# A minibinder on the helical surface of an AraC-type protein

The surface covered by the binder belonged to an AraC-type DNA-binding protein from Eubacteriales. It was built mostly of helices and the short loops between them, with exposed leucines and isoleucines lying among polar and charged side chains. The binder was a 63-residue minibinder with two helices, a long connecting loop and an extended N-terminal segment.

Target sequence: MLLRFHENDIESILTKDSTGNSVTEILNYLNRHYQSVTLREAAKHFGYSTSHFSTLIKESTGRTFLQIIRDIKLNQACHALRETSLSNLAICELVGYESPEHFMRTFKKTYGMTPGEYRKKNRE

Starting binder: MRLADLSPDERRRLARRGFIDGMRFLLEIVAARKRGTPPPRAAAAIPYDEEAEAELRKVLAAQ

Structure prediction before any mutation:
Amino acid sequence: MLLRFHENDIESILTKDSTGNSVTEILNYLNRHYQSVTLREAAKHFGYSTSHFSTLIKESTGRTFLQIIRDIKLNQACHALRETSLSNLAICELVGYESPEHFMRTFKKTYGMTPGEYRKKNRE
Amino acid sequence: MRLADLSPDERRRLARRGFIDGMRFLLEIVAARKRGTPPPRAAAAIPYDEEAEAELRKVLAAQ
């Protein structure tokens, strides 16, 4: 299956800004380092002030840096729930949550169901 | 099942597939915002597809 992007979408997500960075490069970095990366570290990596980087993320995605990191962690968790029999504790460790309680609470708040309920719904 | 119960190959495959799904999700958020359409709420069960992975790698390499 090809990417679901239209040709115009592909061009716009590859466009570099005045610092030489594209949103694609930024999101690729966050998706690779999501388990531990901070706003300050990511901003420094790309040569932005933290204020400018925070604004750039919000303008490009409509979400804060922390919301993007949360989205990445939960996406990986959902993937693990569908593809493996990993326990909630194992998934928490996999995606870099500091406690299973925090992971369970955040997952339910975001999806309206527990990880166990999600797994059952997406297998049947 | 514990994380240690996955073989190294299984862990790498899970990470790679999760990475690809994650990138597709994140880029769709940006694309939808530019189109003015509702972005995806989550990376819902997007089936794994070797061709989609290859296309994503081409997009990332063009950077």

All structures and changes in binding described here were computed, not measured. Each step introduced one or more mutations into the template, the best design up to that point, and was compared with it.

## The connecting loop

Step 1 made the mutation A43G in the loop between the binder's helices, where alanine had only grazed target N75. In the prediction, the change appeared to boost binding, and the variant became the template. The backbone of G43 formed hydrogen bonds with target N75, R82 and Y118, while the backbone of its neighbour A42 gained one with target Y111. Losing the methyl group probably let the loop settle where its main chain could meet these polar groups.

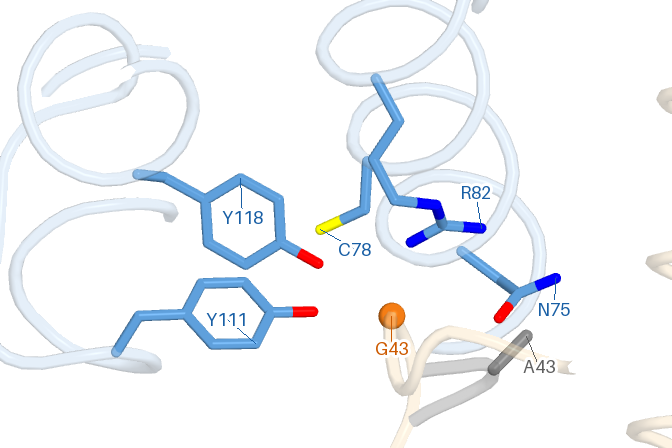
A43G near target N75, R82 and Y118, with the old binder laid onto the new pose, the old side chain in gray, the new residue in orange and target residues in blue. Only one of the repeated predictions is pictured each time, with dashes for its possible hydrogen bonds; the discussion ignores those that don't recur across predictions.

Step 2 introduced I46W further along the loop, where isoleucine had rested against target L3. The mutation left an equally good binder in the model and was not kept. The tryptophan merely brushed target L2 and L3, which suggested that its large ring had found no pocket.

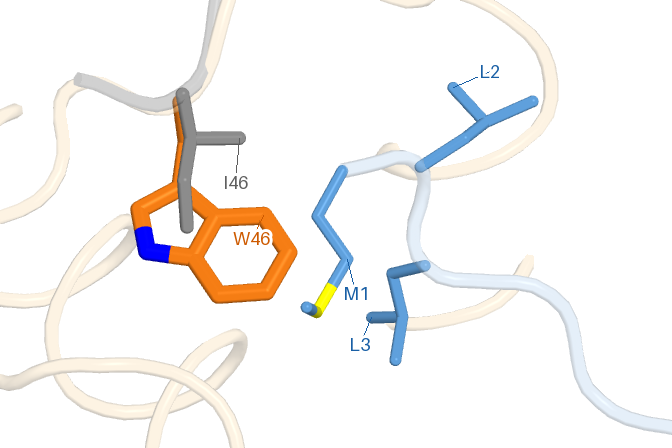
I46W beside target M1, L2 and L3.

## The middle of the first helix

Step 3 reversed a charge with R17D, replacing an arginine that had formed a salt bridge with target E83. The predicted consequence was strengthened binding, and D17 was carried forward. The aspartate made only glancing contact with target H79. Elsewhere, binder A42 gained packing against target L74 and binder E55 a hydrogen bond to target T24, while contacts near the target's N-terminus were lost. The binder may have shifted into a better fit, but the contacts at position 17 did not explain the gain.

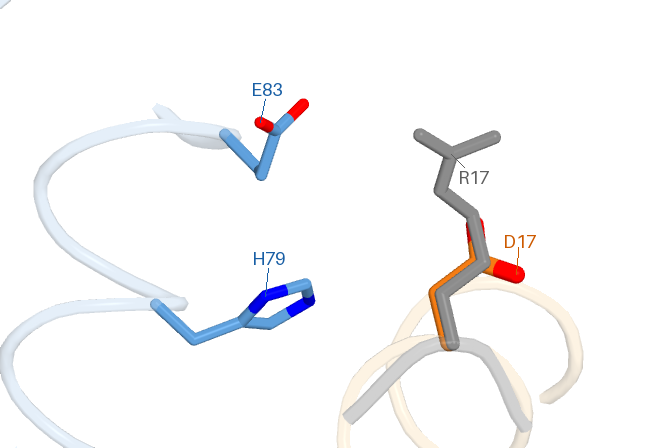
R17D with target H79 and E83.

Step 4 tested F19K. The phenylalanine had lain against target N31 and R32, with its backbone hydrogen-bonded to N31. With this modification the binder's computed affinity fell, and the template kept F19. Lysine preserved the backbone bond but lost the packing and brought a positive charge close to target R32. The exchange of an aromatic contact for repulsion was the likely cause.

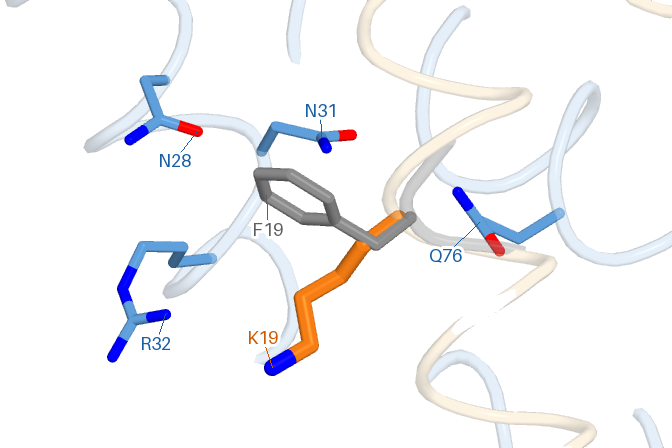
F19K among target N28, N31, R32 and Q76.

## The edge near the target's N-terminus

Step 5 placed E51T in the binder's second helix, where glutamate had touched target F5 and I10. The mutation was predicted to leave complex formation unaffected and was set aside. Threonine had no lasting contact with the target, and binder E55 lost its hydrogen bond to target T24, so these interactions probably contributed little.

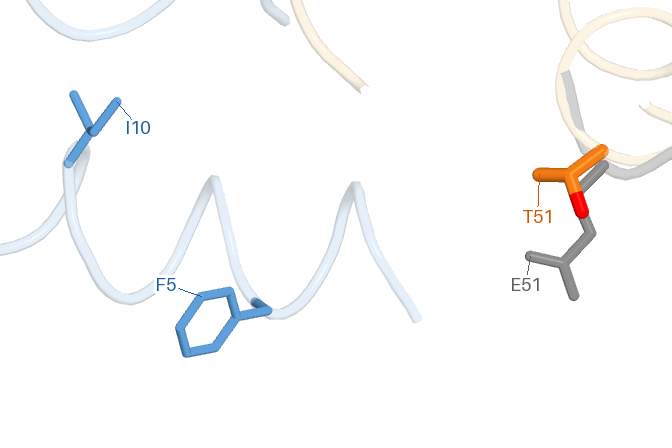
E51T with target F5 and I10.

Step 6 made E28A in the first helix, removing a glutamate that had scarcely reached target L3. Carrying alanine, the binder was expected to bind like the template, which stayed unchanged. A28 made no persistent contact, and there had apparently been little to lose.

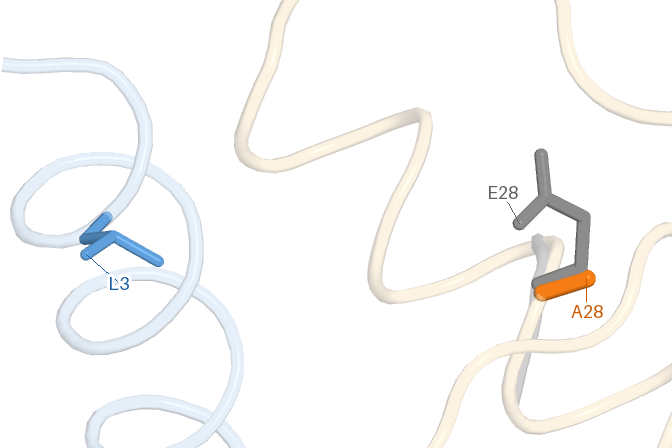
E28A near target L3.

## The central face and the binder's N-terminal segment

Step 7 introduced F25L in the first helix, where the ring had leaned on target D71 and N75. The change appeared neutral in the prediction and was not adopted. Leucine covered the same two residues, suggesting that a sizeable nonpolar side chain sufficed here without being aromatic.

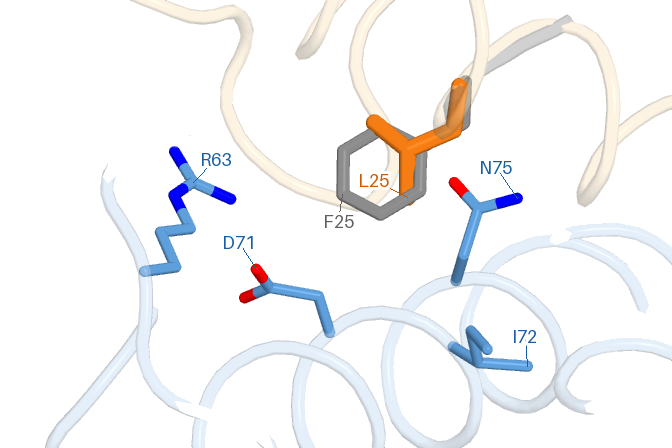
F25L among target R63, D71, I72 and N75.

Step 8 changed the binder's first residue with M1Q. Methionine had packed against S85 and L86 in a target loop and formed main-chain hydrogen bonds with the backbone of S85 and S87. The mutation left the design an equally good binder by prediction, and M1 stayed. Glutamine kept both the packing and the pairing between backbones, which probably depended little on the side chain.

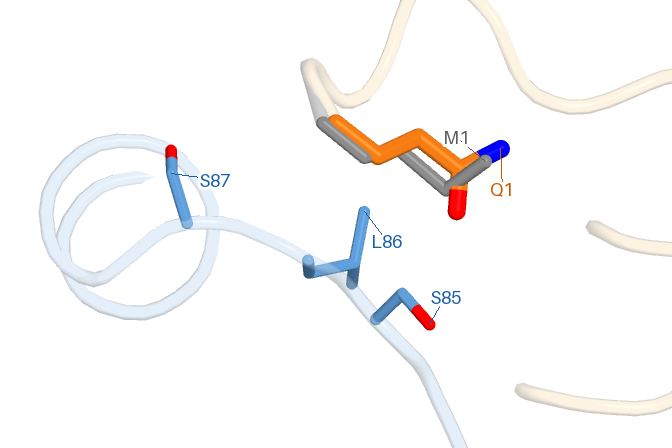
M1Q against target S85, L86 and S87.

## The far end of the first helix

Step 9 tested A31V, enlarging an alanine that had lightly touched target L3 and D9. The modelled consequence was weakened binding, and the mutation was dropped. Valine pressed against target F5 and D9, and binder R35 gained a salt bridge with that aspartate. However, binder A42 lost its contact with target L74, and binder E55 its contacts with target T24. The added bulk may have displaced the binder, and a β-branched residue also generally suits a helix less well than alanine.

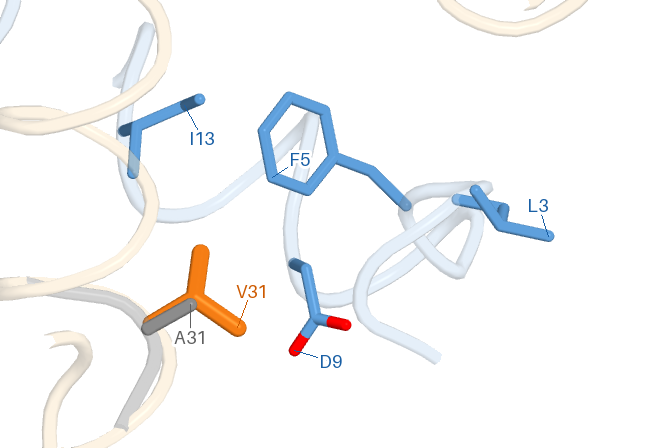
A31V with target L3, F5, D9 and I13.

Step 10 made R33L. The arginine had hydrogen-bonded to the backbone of target E59 and lain along S60, T61 and G62, at the end of a target helix. Through this change the predicted affinity held steady, and the template was retained. Leucine lost the hydrogen bond but still touched target S60 and T61, so modest packing seemed to be enough.

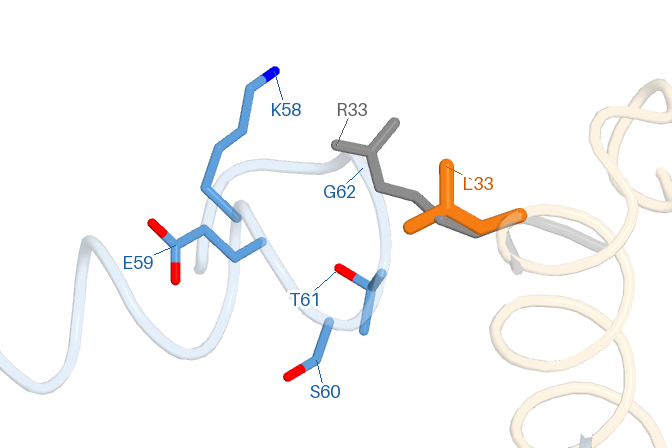
R33L beside target E59, S60, T61 and G62.

Step 11 introduced K34R, replacing a lysine in contact with target S12. The mutation likely left complex formation unaffected, according to the model, and was not carried forward. Arginine found no stable partner, which implied that the original contact was dispensable.

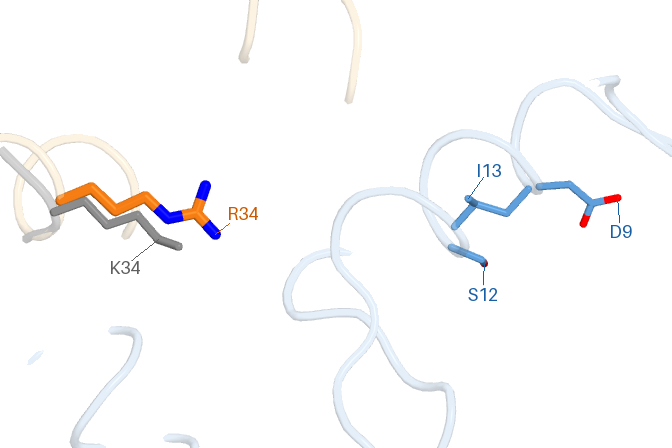
K34R near target D9, S12 and I13.

## The target helix around N28 and the binder's loops

Step 12 made M23I in the first helix, where methionine had stretched across target L27, N28 and N31. Carrying isoleucine, the binder was predicted to bind worse than the template, so M23 remained. I23 touched target L27 and N28 but no longer N31. Branching close to the backbone may have fitted this site less well than a flexible chain.

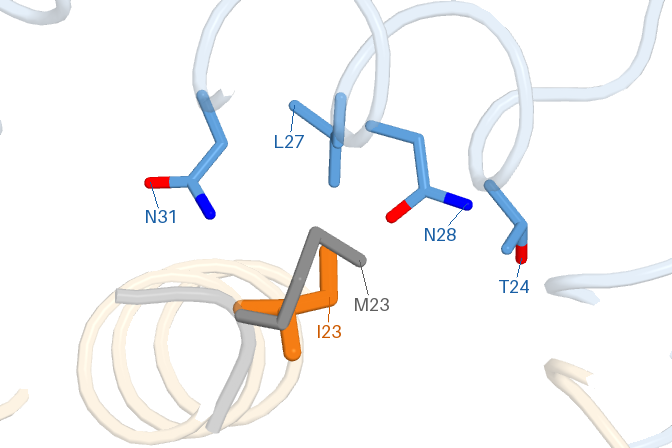
M23I against target T24, L27, N28 and N31.

Step 13 combined F19Y, A42P and A52V. Binder F19 had packed against target N31 and R32, with a backbone hydrogen bond to N31. In the connecting loop, A42 had touched target D71, L74 and N75 and bonded through its backbone to target Y111. In the second helix, A52 had made no lasting contact. Together the mutations appeared to boost predicted binding, and all three entered the template.

Y19 kept the backbone bond and the contact with target R32, while its packing moved from target N31 to N28, with which it also formed a hydrogen bond. P42 reproduced the contacts of alanine, and V52 still had no regular partner on the target. The new hydrogen bond and a loop stiffened by proline were both plausible contributors, but none of the three mutations was tested alone.

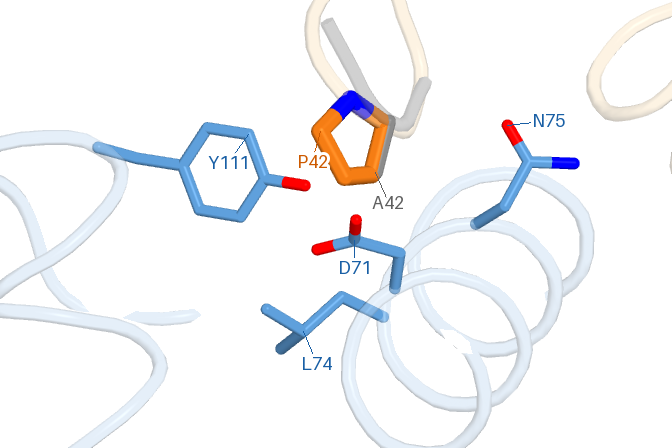
A42P with target D71, L74, N75 and Y111.

Step 14 tested M23L in a template whose methionine now touched target L27 and N28. The mutation left the binder equally good in the computation and was not kept. Leucine contacted only target N28. Since it lost a contact at no evident cost, the earlier result with isoleucine probably reflected shape more than reach, although the templates differed.

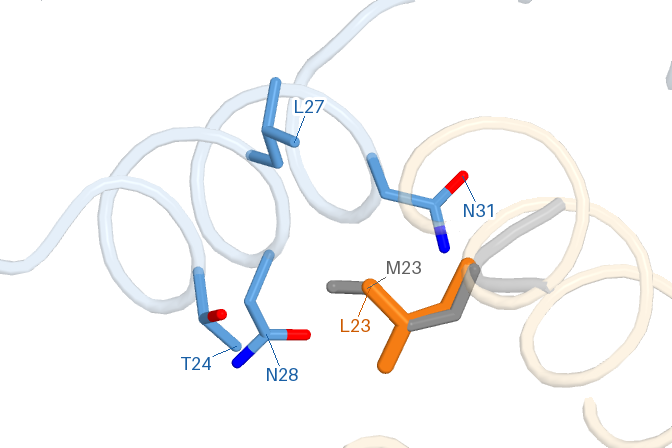
M23L against target T24, L27, N28 and N31.

Step 15 made R2D in the binder's N-terminal segment, where arginine had just skimmed target L86 and A90. The computed consequence was preserved binding, and the template stood. Aspartate sat just as loosely against the same residues, suggesting that charge mattered little there.

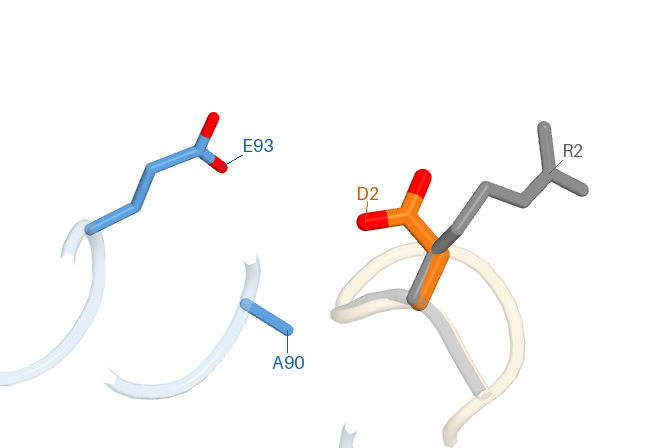
R2D near target A90 and E93.

Step 16 combined M1Q, R41P and G43A, all outside the binder's helices. M1 had packed against target S85 and L86 and hydrogen-bonded to S87. R41 had rested on target Y111, and the backbone of G43 had bonded to target N75 and R82. With these modifications the predicted affinity fell, and none was retained.

Q1 maintained the terminal contacts and added a backbone bond to target S85, whereas P41 lost touch with the target. A43 packed against target C78, Y111 and Y118 and bonded to Y111, but gave up the bonds to target N75 and R82. Because G43A reversed step 1 and M1Q alone had been neutral, the alanine was a reasonable suspect, though a cost from P41 could not be excluded.

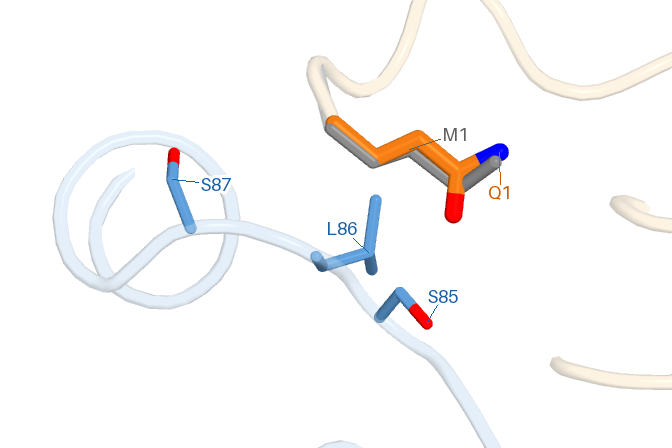
M1Q beside target S85, L86 and S87.

## Along the contact face of the first helix

Step 17 introduced R33Q. In this template the arginine had bonded to the backbone of target E59 and touched E59, T61 and G62. The mutation was expected to leave complex formation unaffected, and R33 stayed. Glutamine kept the hydrogen bond and lay against target S60 and T61. Like leucine before it, it indicated that a positive charge was probably unnecessary here.

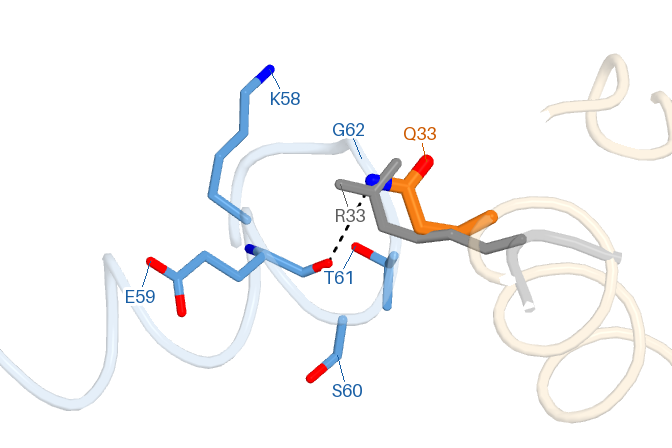
R33Q beside target E59, S60, T61 and G62.

Step 18 made M23Y, replacing the methionine that had lain against target L27 and N28. Carrying tyrosine, the binder bound worse than the template in the model, and the mutation was discarded. Y23 kept both contacts and added a hydrogen bond to the backbone of target T24, while binder E55 and Q63 lost their hydrogen bonds to target T24 and R32, respectively. The ring may have crowded a site better matched to methionine or leucine.

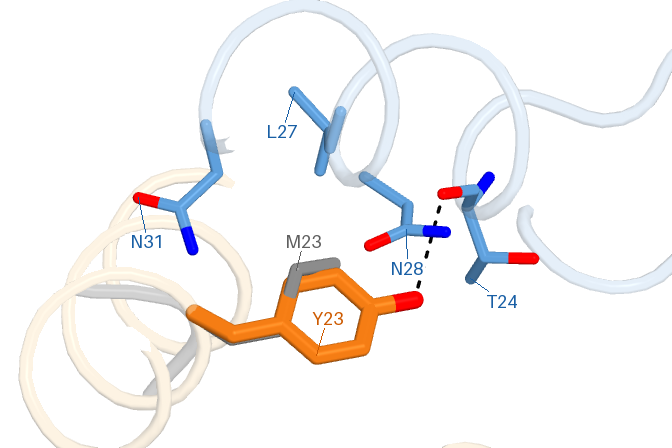
M23Y against target T24, L27, N28 and N31.

## The whole interface

The best design came from step 13 and carried R17D, F19Y, A42P, G43 in place of A43, and A52V. It was predicted to bind far better than the starting binder, and its interface was modelled with confidence.

Final binder: MRLADLSPDERRRLARDGYIDGMRFLLEIVAARKRGTPPPRPGAAIPYDEEVEAELRKVLAAQ

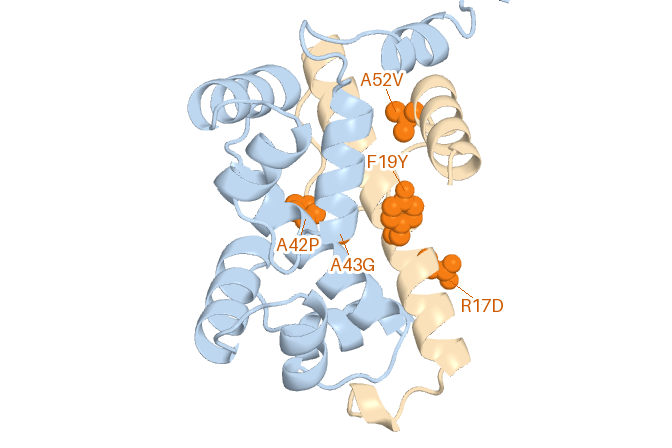
The final complex, with the target in pale blue, the binder in pale orange and the side chains that differ from the start as orange spheres.

The predictions favored a first helix that laid nonpolar and aromatic side chains across the target's helices. Binder position 19 suited an aromatic ring against target R32, with tyrosine also able to bond to target N28. Position 23 suited methionine or leucine near that same asparagine, and position 25 accepted phenylalanine or leucine against target D71 and N75. Aspartate was preferred to arginine at position 17, for reasons that remained unclear. Binder L26 packed against target L27, N31 and I72, and binder D21 formed a salt bridge with target R82, although neither was varied.

Outside the helices, the favored design relied heavily on its backbone. Glycine at position 43 presented the main chain to target N75 and R82, alanine or proline at 42 bonded to target Y111, and methionine or glutamine at 1 paired with the target loop at S87. Binder positions 2, 28, 33, 34, 46 and 51 tolerated the substitutions tried.

The predictions disfavored lysine at binder position 19, isoleucine or tyrosine at 23, valine at 31 and alanine at 43. Several of these made new contacts yet lowered predicted binding, so the models seemed to reward side chains that fitted the available space and left the binder's backbone free to reach its partners.